The starting design was an 89-residue minibinder set against a polymerase nucleotidyl transferase domain-containing protein. All structures here came from modelling, and every effect on binding was predicted by evaluating those models, not measured.

Target sequence: MSSKKLSLEQIRKDLREFSRYEAVIYGSYVTGEYREGSDIDVAVITRVKDRKRNFEIQKELWKAKPIYDVRVFELLPLKVKASVMENYIVLFGDELEISEYFYHWRKMWEDVRHRISYHSSYREKMEAIERRKRLLEILKDGGSVFP

Starting binder: QKYLSIEEAQELASKNSLPSNLLKRIVIKYNFILTEEDIIELKKNFDKFVDELFENDDDDDDDDYDLYEEIEEQYEPILVYIKEKRAKQ

Computed backbone of the complex, before any changes:
């Protein structure tokens, strides 16, 4: 017998405290690459634009059992959003309403794809490396990262 | 000081609204062994980080914004610092 995979019924039960949100499963659970012990990726759709509001919702979602990696869809980077929209299973909400919302994001992503520059991504990566180096230098000099 | 298994650390992080899967990755990467006090200190610093982030960063939403990348930048050096500070005591 192959490794068992948590059923959708069990997943909906485990996450029922979040059923007031629209939500989908994505990632390895959906693509067939799931193995026992893998995290189960869940995207909660808030339809909220404000980043601070979405972050407060994200804090609630981190209280889920550790096997679930539950993230706010609107806080996902655009490439990850695209992955969600490409292959998902609805946990909570109406499939047609979610599909319509994703259609809006897919149109936006297709427009942005044509404008994404290698230089933007490279610059961001180099900036992250420099921030990390600076923090390590502070720590080595006996400083504190806390104000 | 009571040291936690990875599973215990993840459960405590979840109860404190911390991203437990990211914590697990960093703990494994650096072979950390954490106490409850370490998780509590991470929580305090995380809450402070969030307050500072939203106080100073009112820019429009960035389509490439990655919350987990931001958190990793804060957790990794904090955990290294905590481990080194404890070793000197």
């Amino acid at each position: 017998m192959s490794s068992k995979k948590l059923s959708l019924e069990q997943i909906r039960k485990d996450l029922r405290e979040f059923s007031r949100y629209e939500a989908v499963i994505y990632g390895s659970y959906v693509t067939g690459e799931y193995r026992e012990g893998s995290d189960i990726d869940v995207a909660v759709i808030t339809r909220v634009k404000d980043r601070k509001r979405n972050f407060e919702i994200q804090k609630e979602l981190w209280k889920a059992k550790p096997i679930y990696d539950v993230r706010v869809f609107e806080l996902l980077p655009l490439k990850v959003k695209a992955s969600v929209m490409e292959n998902y299973i609805v946990l909570f909400g109406d499939e047609l309403e979610i599909s319509e919302y994703f259609y809006h994001w897919r149109k936006m992503w297709e427009d942005v794809r044509h404008r994404i520059s290698y230089h933007s991504s490279y610059r961001e990566k180099m900036e992250a490396i420099e921030r990390r180096k600076r923090l390590l230098e502070i720590l080595k000099d006996g400083g504190s990262v806390f104000p | 000081q009571k040291y936690l298994s990875i599973e215990e650390a993840q459960e405590l992080a979840s109860k404190n609204s911390l991203p437990s899967n990211l914590l697990k990755r960093i703990v494994i990467k650096y072979n950390f062994i954490l106490t409850e006090e370490d998780i509590i200190e991470l929580k305090k610093n995380f809450d402070k980080f969030v307050d500072e982030l939203f106080e100073n960063d009112d820019d429009d939403d960035d389509d490439d914004y990655d919350l987990y990348e931001e958190i990793e930048e804060q957790y990794e050096p904090i955990l290294v610092y905590i481990k080194e500070k404890r070793a000197k005591q």

The binder gathered Phe46, Val50, Phe54, Leu67, Tyr68 and Ile71, from its third and fourth helices, around the target's helical residues Phe55 and Trp62. Its first helix and the following loop lay along target Lys59, Lys63 and Pro66. An acidic loop formed salt bridges with target Arg51 and Arg71, while the far end of helix 4 rested on target Leu135, Leu139 and Phe146.

## Step 1

Leucine went in place of Pro19, phenylalanine in place of Leu67 and alanine in place of Glu73. Pro19 had rested on target Trp62 and Leu67 on Phe55 and Trp62, while Glu73 grazed the target helix around Arg131.

The variant underperformed the start badly in silico. No reliable bound arrangement emerged, so contacts could not explain the result or single out a mutation.

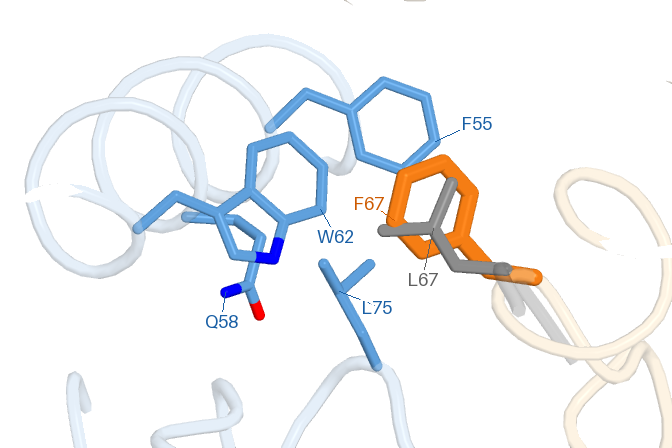
Phenylalanine in place of Leu67 near target Phe55, Gln58, Trp62 and Leu75, with the old side chain gray, the new one orange and target residues blue. Dashes in these pictures mark polar contacts in a single prediction; the text goes by what most predictions agree on, which may be fewer bonds.

## Step 2

This step put tyrosine in place of Ser14, arginine in place of Lys48 and histidine in place of Asp62. Ser14, in helix 1, had brushed the target around Lys63, Lys48 in helix 3 had met target Pro147, and the loop's Asp62 had no steady partner.

The mutations were predicted to impair binding. Tyr14 lay along target Lys63 through Pro66, Arg48 made no lasting contact, and His62 skimmed target Arg51. Binder Phe46 came away from target Phe55 and Ser17 lost a hydrogen bond, so losses elsewhere may have outweighed the new packing.

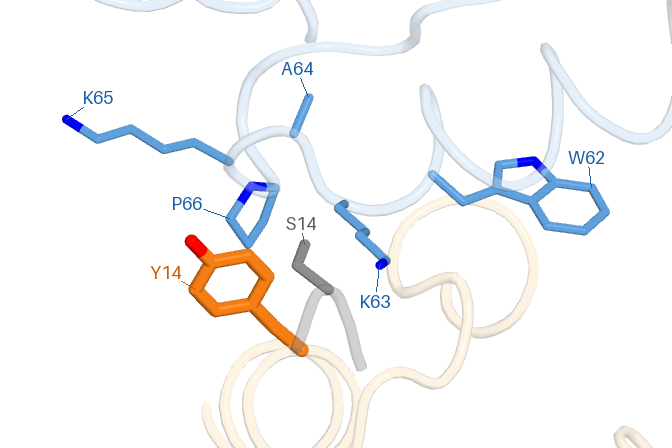
Tyrosine in place of Ser14, beside target Trp62 through Pro66.

## Step 3

The start received phenylalanine in place of Lys15, glutamine in place of Leu18 and arginine in place of Glu76. Lys15 and Leu18 had only grazed target Lys63 and Trp62, respectively, whereas Glu76 in helix 4 had a salt bridge to target Arg132.

A large impairment of binding was predicted, and the binder could not be placed with confidence. Reversing the charge opposite an arginine was a plausible cause, though it was not tested alone.

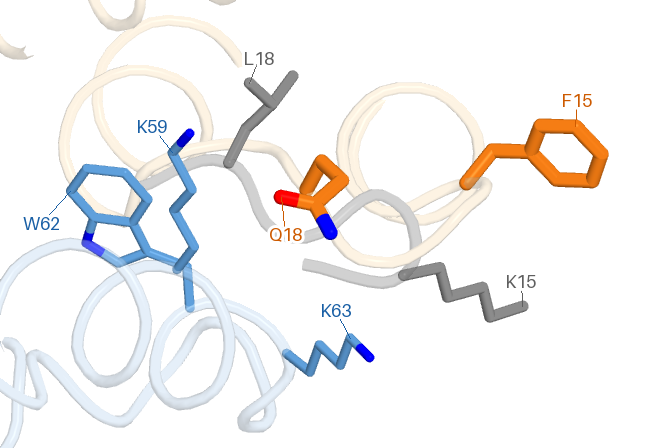
Glutamine in place of Leu18 and phenylalanine in place of Lys15, near target Lys59, Trp62 and Lys63.

## Step 4

Asparagine was tried in place of Asp62, leucine in place of Asp66 and aspartate in place of Glu69. Only Asp66, in the acidic loop, had held steady contacts, pairing with target Arg71 and lying against Pro77.

In silico, this design underperformed the start by a wide margin. Its position on the target was uncertain. Leucine cannot form a salt bridge, which may have contributed.

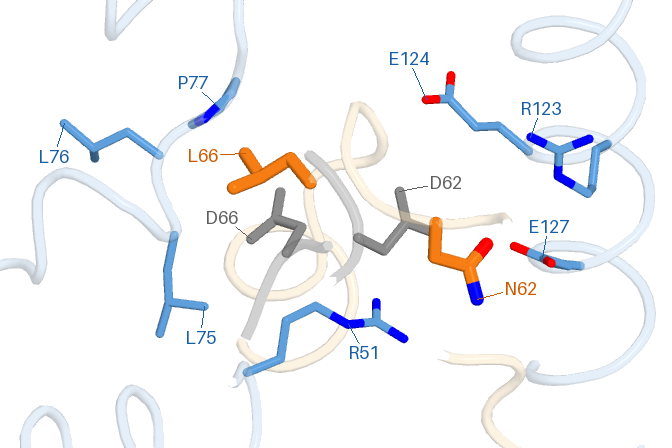
Leucine in place of Asp66 and asparagine in place of Asp62, with target residues including Arg51, Pro77 and Glu124.

## Step 5

The mutations were glutamate in place of Ser17 and tryptophan in place of Ile78. The loop serine had touched target Lys59 and Lys63, hydrogen bonding to the former's backbone, and Ile78 in helix 4 had leaned on target Phe146.

The pair was predicted to impair binding. Glu17 gained a salt bridge to target Lys63 but lacked the backbone bond, Trp78 found no steady partner, and the binder shifted. The new charge pair apparently did not cover those losses.

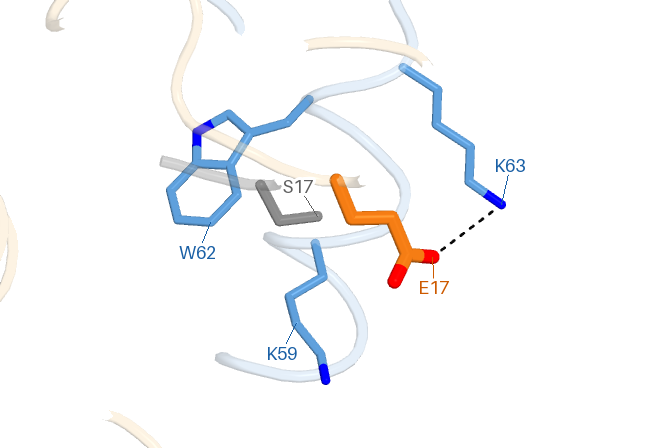
Glutamate in place of Ser17, beside target Lys59, Trp62 and Lys63.

## Step 6

Methionine went in place of Leu18, aspartate in place of Asn21 and phenylalanine in place of Glu52. Leu18 had lightly touched target Trp62, Asn21 in helix 2 had skimmed target Asp39, Pro66, Tyr68 and Asp69, and Glu52 had no regular contact.

The variant fell far short of the start in silico, with no dependable placement. A new negative charge near target aspartates might have been repelled, but no reliable contacts were available to support that idea.

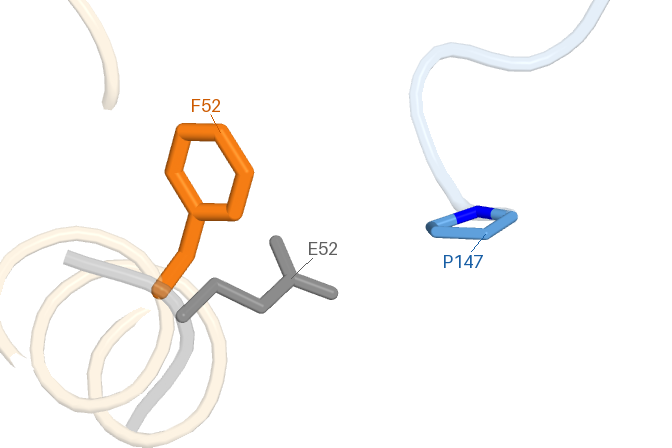
Phenylalanine in place of Glu52 near target Pro147, with the variant laid onto the earlier design's pose.

## Step 7

Helix 4 took histidine in place of Tyr68 and leucine in place of Ile71. Both old residues had pressed on target Trp62, and the tyrosine also lay against target Arg71 and hydrogen bonded to Trp62 and Asp69.

This design underperformed in silico, leaving the start as the current lead. His68 stayed on target Arg71 but bonded to Gln58 instead, while Leu71 retained target Trp62. Despite gains elsewhere, binder Phe46 lost target Phe55 and binder Leu67 lost Trp62, suggesting poorer coverage of the aromatic patch.

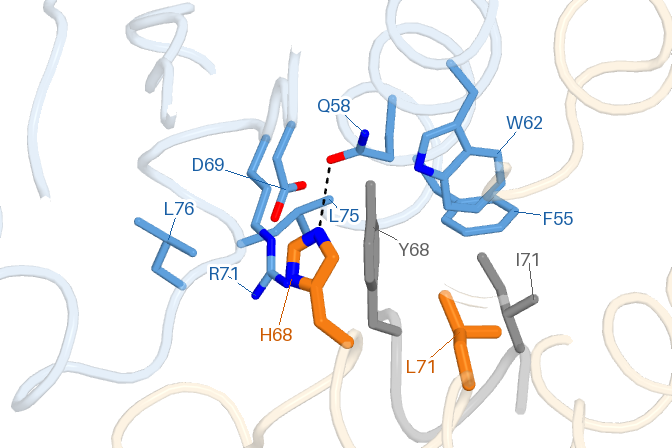
Histidine in place of Tyr68 and leucine in place of Ile71, among target Phe55, Gln58, Trp62, Asp69 and Arg71.

## Step 8

Asparagine was introduced in place of Pro19 and isoleucine in place of Val50. The loop proline had sat on target Trp62, and the helix 3 valine on target Phe55.

Together they were predicted to improve binding, and the variant became the current lead. Both positions kept their partners as the binder shifted. Binder Asn21, Leu67 and Tyr68 reached target Pro66, Leu75 and Gln58, respectively, although some contacts, including Ser17's hydrogen bond, disappeared. A larger aliphatic side chain and a less constrained loop may have allowed a better fit, but their contributions were not separated.

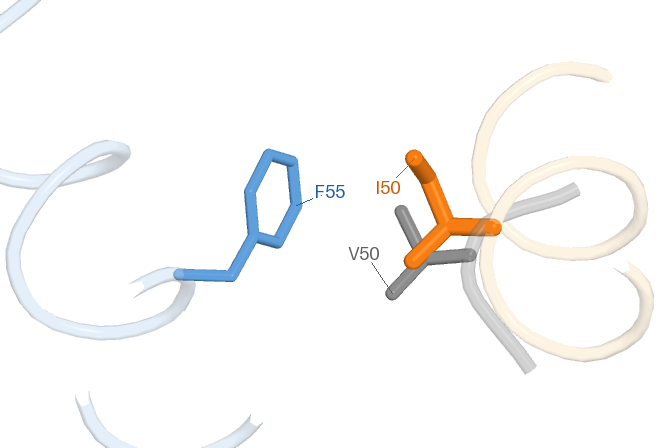
Isoleucine in place of Val50 beside target Phe55, with the old binder laid onto the new pose.

## Step 9

The current lead received arginine in place of Ser14 and methionine in place of Gln74. Both had made only glancing contacts, Ser14 with target Trp62 and Lys63, and Gln74 with target Arg132 and Leu135.

The variant outperformed the lead in silico, and both mutations were carried forward. Arg14 settled against target Lys63 and Pro66, and Met74 against target Arg132. Long, flexible side chains probably closed gaps at the interface margins.

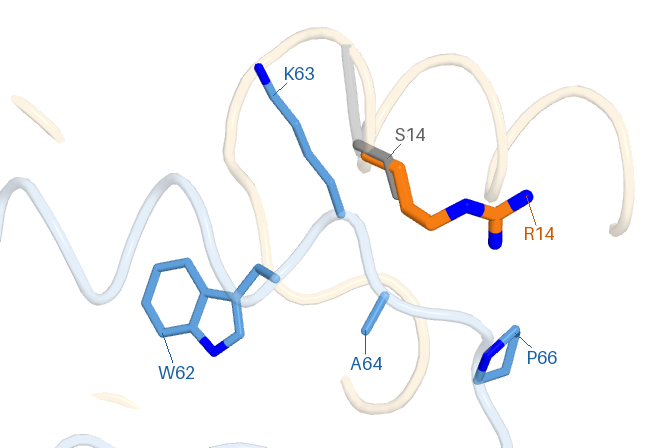
Arginine in place of Ser14, near target Trp62, Lys63, Ala64 and Pro66.

## Step 10

Proline returned in place of Asn19, with aspartate in place of Tyr68. Asn19 had touched target Trp62. The tyrosine had nestled among target Gln58, Arg71, Leu75 and Leu76, hydrogen bonding to Gln58 and the Val72 backbone.

These mutations were predicted to impair binding severely. The binder moved, with Pro19 still on target Trp62 and Asp68 holding only a salt bridge to target Arg71. Losing the ring's packing and hydrogen bonds seemed the likelier cause, although proline may have contributed.

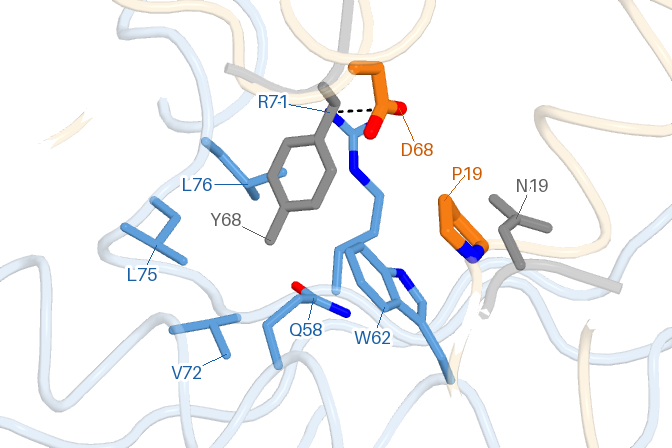
Aspartate in place of Tyr68 and proline in place of Asn19, with target Gln58, Trp62, Arg71, Val72, Leu75 and Leu76.

## Step 11

This step placed glycine in place of Gln10 and alanine in place of Asp63. Gln10 had just reached target Pro66, while Asp63 lay against target Leu78, their backbones hydrogen bonded.

The design greatly underperformed the current lead in silico and yielded no trustworthy complex. Alanine can still make backbone bonds, so the old contacts offered little explanation. Glycine may have destabilized helix 1, or the acidic loop may have changed shape.

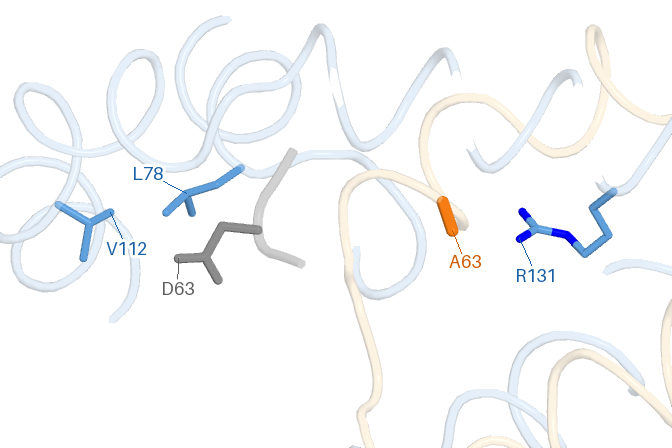
Alanine in place of Asp63 near target Leu78, Val112 and Arg131, with the variant laid onto the earlier design's pose.

## Step 12

Phenylalanine went in place of both Leu18 and Tyr81, and tryptophan in place of Lys44. Leu18 had brushed target Trp62, Lys44 in helix 3 had met target Phe146, and Tyr81 in helix 4 had covered target Leu139 and Lys140.

Predicted binding was sharply impaired, and the modelling settled on no convincing placement. Added bulk may have been hard to accommodate, but the cause remained unresolved.

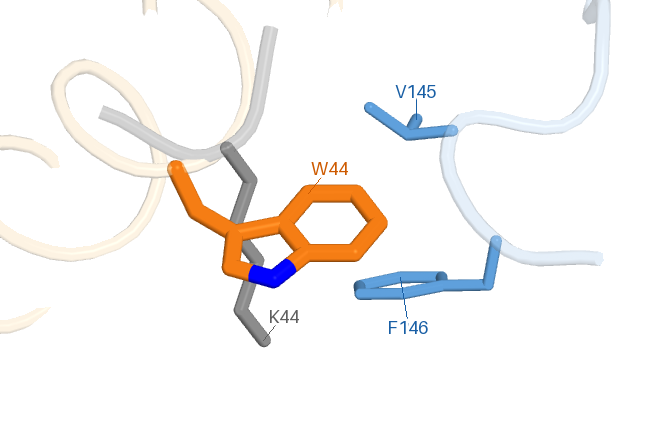
Tryptophan in place of Lys44 near target Val145 and Phe146, with the variant laid onto the earlier design's pose.

## Step 13

The mutations were methionine in place of Phe49, tyrosine in place of Asp62 and phenylalanine in place of Leu67. Phe49 had rested on target Leu135, and Leu67 on target Phe55 and Leu75. Asp62 had a backbone hydrogen bond to target Arg51 but sat near the similarly charged Glu124.

This combination outperformed the current lead in silico and replaced it. Met49 spread across target Leu135, Ile138 and Leu139, Tyr62 packed and hydrogen bonded with target Glu127, and Phe67 kept the leucine's partners. Broader hydrophobic contact and less repulsion plausibly outweighed binder Asp63's separation from target Leu78.

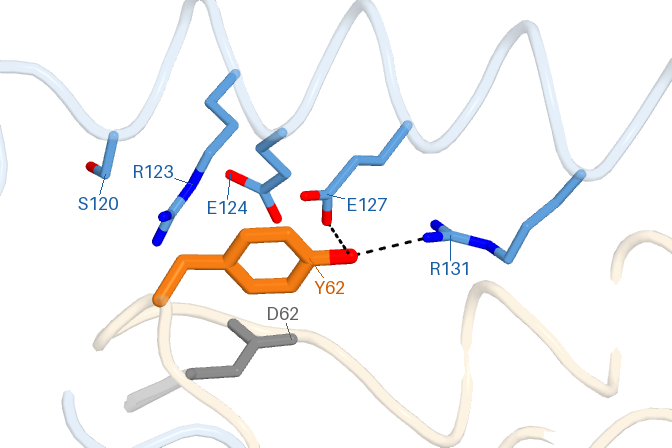
Tyrosine in place of Asp62, facing target Ser120, Arg123, Glu124, Glu127 and Arg131.

## Step 14

Glutamate was tried in place of Lys15 and histidine in place of Tyr30. These residues, in helices 1 and 2, had made no lasting target contact.

Predicted binding was essentially unchanged, and the current lead stayed. Neither replacement engaged the target, which probably explained the neutral result, although binder Met49 slipped off target Ile138.

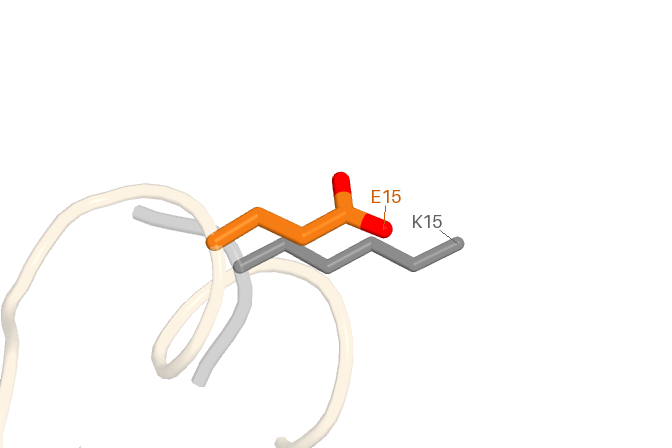
Glutamate in place of Lys15, with no target residue close enough to draw.

## Step 15

The lead took methionine in place of Gln10 and arginine in place of Tyr62. Gln10 had grazed target Pro66, and Tyr62 had been hydrogen bonded to target Glu127.

The variant performed about equally in silico and was not retained. Met10 had no steady partner, while Arg62 formed a salt bridge with target Glu127 close to the positive Arg123. Attraction and repulsion may have balanced to roughly match the tyrosine.

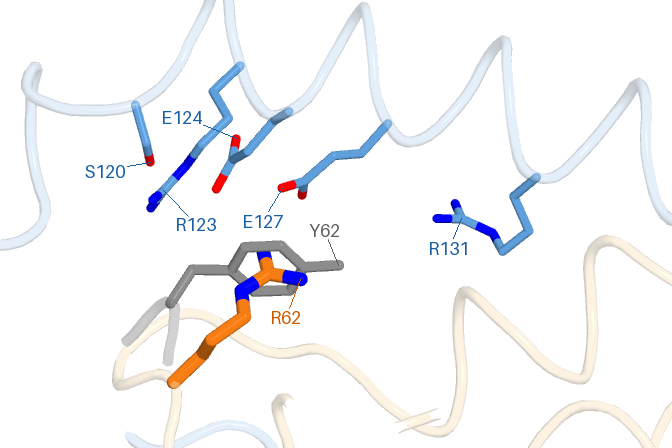
Arginine in place of Tyr62, near target Arg123, Glu124 and Glu127.

## Step 16

Tyrosine went in place of Ser17 and leucine in place of Ile50. The serine had lain against target Lys59, and the isoleucine against target Phe55.

The pair was predicted to impair binding. Tyr17 touched target Lys59, Glu60 and Lys63, and Leu50 remained on Phe55. Binder Asp47 gained a salt bridge to target Lys59, while binder Tyr65 left target Arg51. These mostly favorable-looking contacts did not explain the decline.

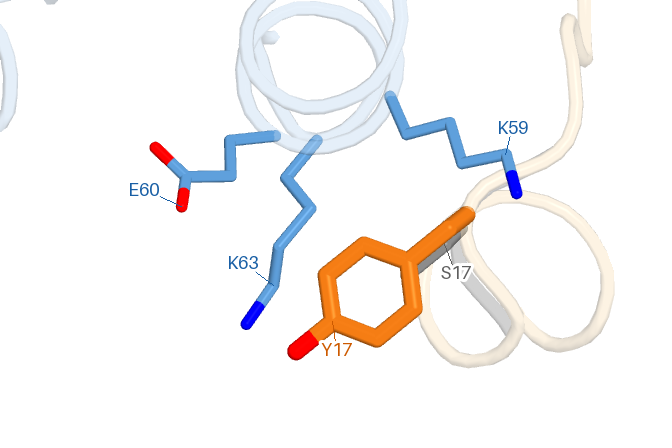
Tyrosine in place of Ser17, alongside target Lys59, Glu60 and Lys63.

## Step 17

Asparagine was put in place of Tyr62 and arginine in place of Tyr68. The former tyrosine had engaged target Glu127, and the latter had occupied the site lined by target Gln58, Arg71, Val72, Leu75 and Leu76.

In silico, the variant underperformed the current lead heavily. Asn62 hydrogen bonded to target Glu124, and Arg68 paired with target Asp69 but pressed against the positive Arg71. Binder Glu72 also lost its salt bridge to that arginine. As in step 10, a charged residue seemed a poor substitute for Tyr68, though neither step isolated it.

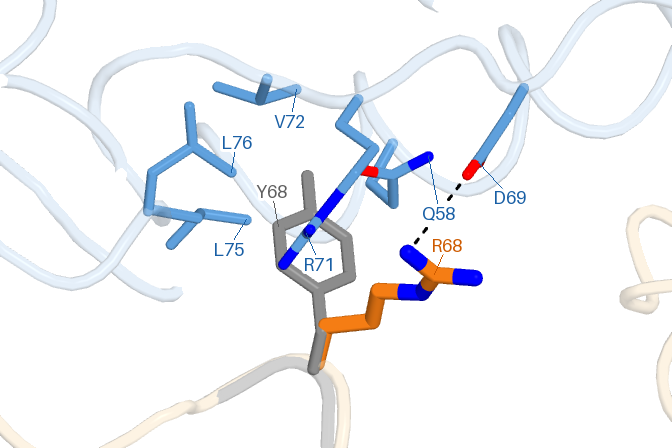
Arginine in place of Tyr68, among target Gln58, Asp69, Arg71, Val72, Leu75 and Leu76.

## Step 18

This step introduced tyrosine in place of Phe46 and tryptophan in place of Ile71. Both old side chains had packed against target Phe55 and Trp62.

Impaired binding was predicted. Tyr46 kept both partners, whereas Trp71 touched target Phe55, Gln58 and Leu75 but not Trp62. Despite new contacts elsewhere, binder Phe67 lost target Phe55 and binder Met49 lost Ile138, suggesting that the extra bulk disturbed the fit.

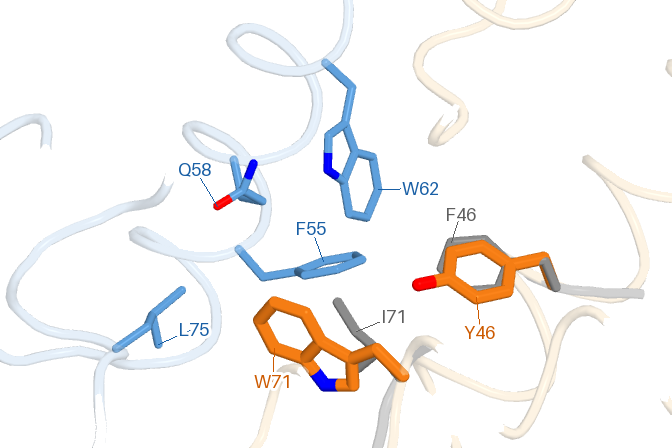
Tryptophan in place of Ile71 and tyrosine in place of Phe46, with target Phe55, Gln58, Trp62 and Leu75.

## The final design

The best design was the one from step 13, which also carried the mutations of steps 8 and 9. It differed from the start by Arg14, Asn19, Met49, Ile50, Tyr62, Phe67 and Met74, and far outperformed it in silico, with a confidently modelled interface.

Final binder: QKYLSIEEAQELARKNSLNSNLLKRIVIKYNFILTEEDIIELKKNFDKMIDELFENDDDDDYDDYDFYEEIEEMYEPILVYIKEKRAKQ

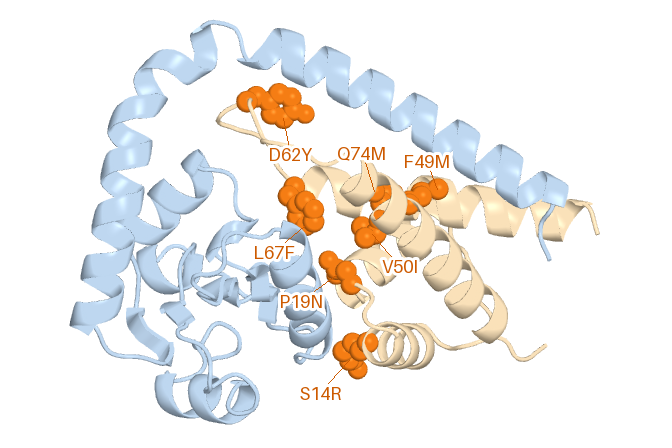
The whole final complex, with the target pale blue, the binder pale orange and side chains that differ from the start as orange spheres.

## What the predictions favored

The predictions favored a hydrophobic core over target Phe55, Trp62 and Leu75, built from binder phenylalanines at 46, 54 and 67 and isoleucines at 50 and 71. Beside it, binder Tyr68 combined ring packing with hydrogen bonds to target Gln58 and the Val72 backbone. A second patch, target Leu135, Ile138 and Leu139, suited the nonpolar surfaces of binder Met49, Met74, Pro77, Ile78 and Tyr81.

At the edges, the favored designs had a long arginine at binder position 14 and either tyrosine or arginine at 62, facing target Glu127. Acidic binder residues at 52, 61 and 72 paired with target Arg134, Arg123 and Arg71, respectively.

Mutations always came in groups, so the warnings remained inferences. The predictions argued against replacing binder Tyr68 with histidine or a charged residue, enlarging Ser17, putting tryptophan at 71 or 78, or removing acids paired with target arginines. A new salt bridge did not rescue designs that gave up established packing.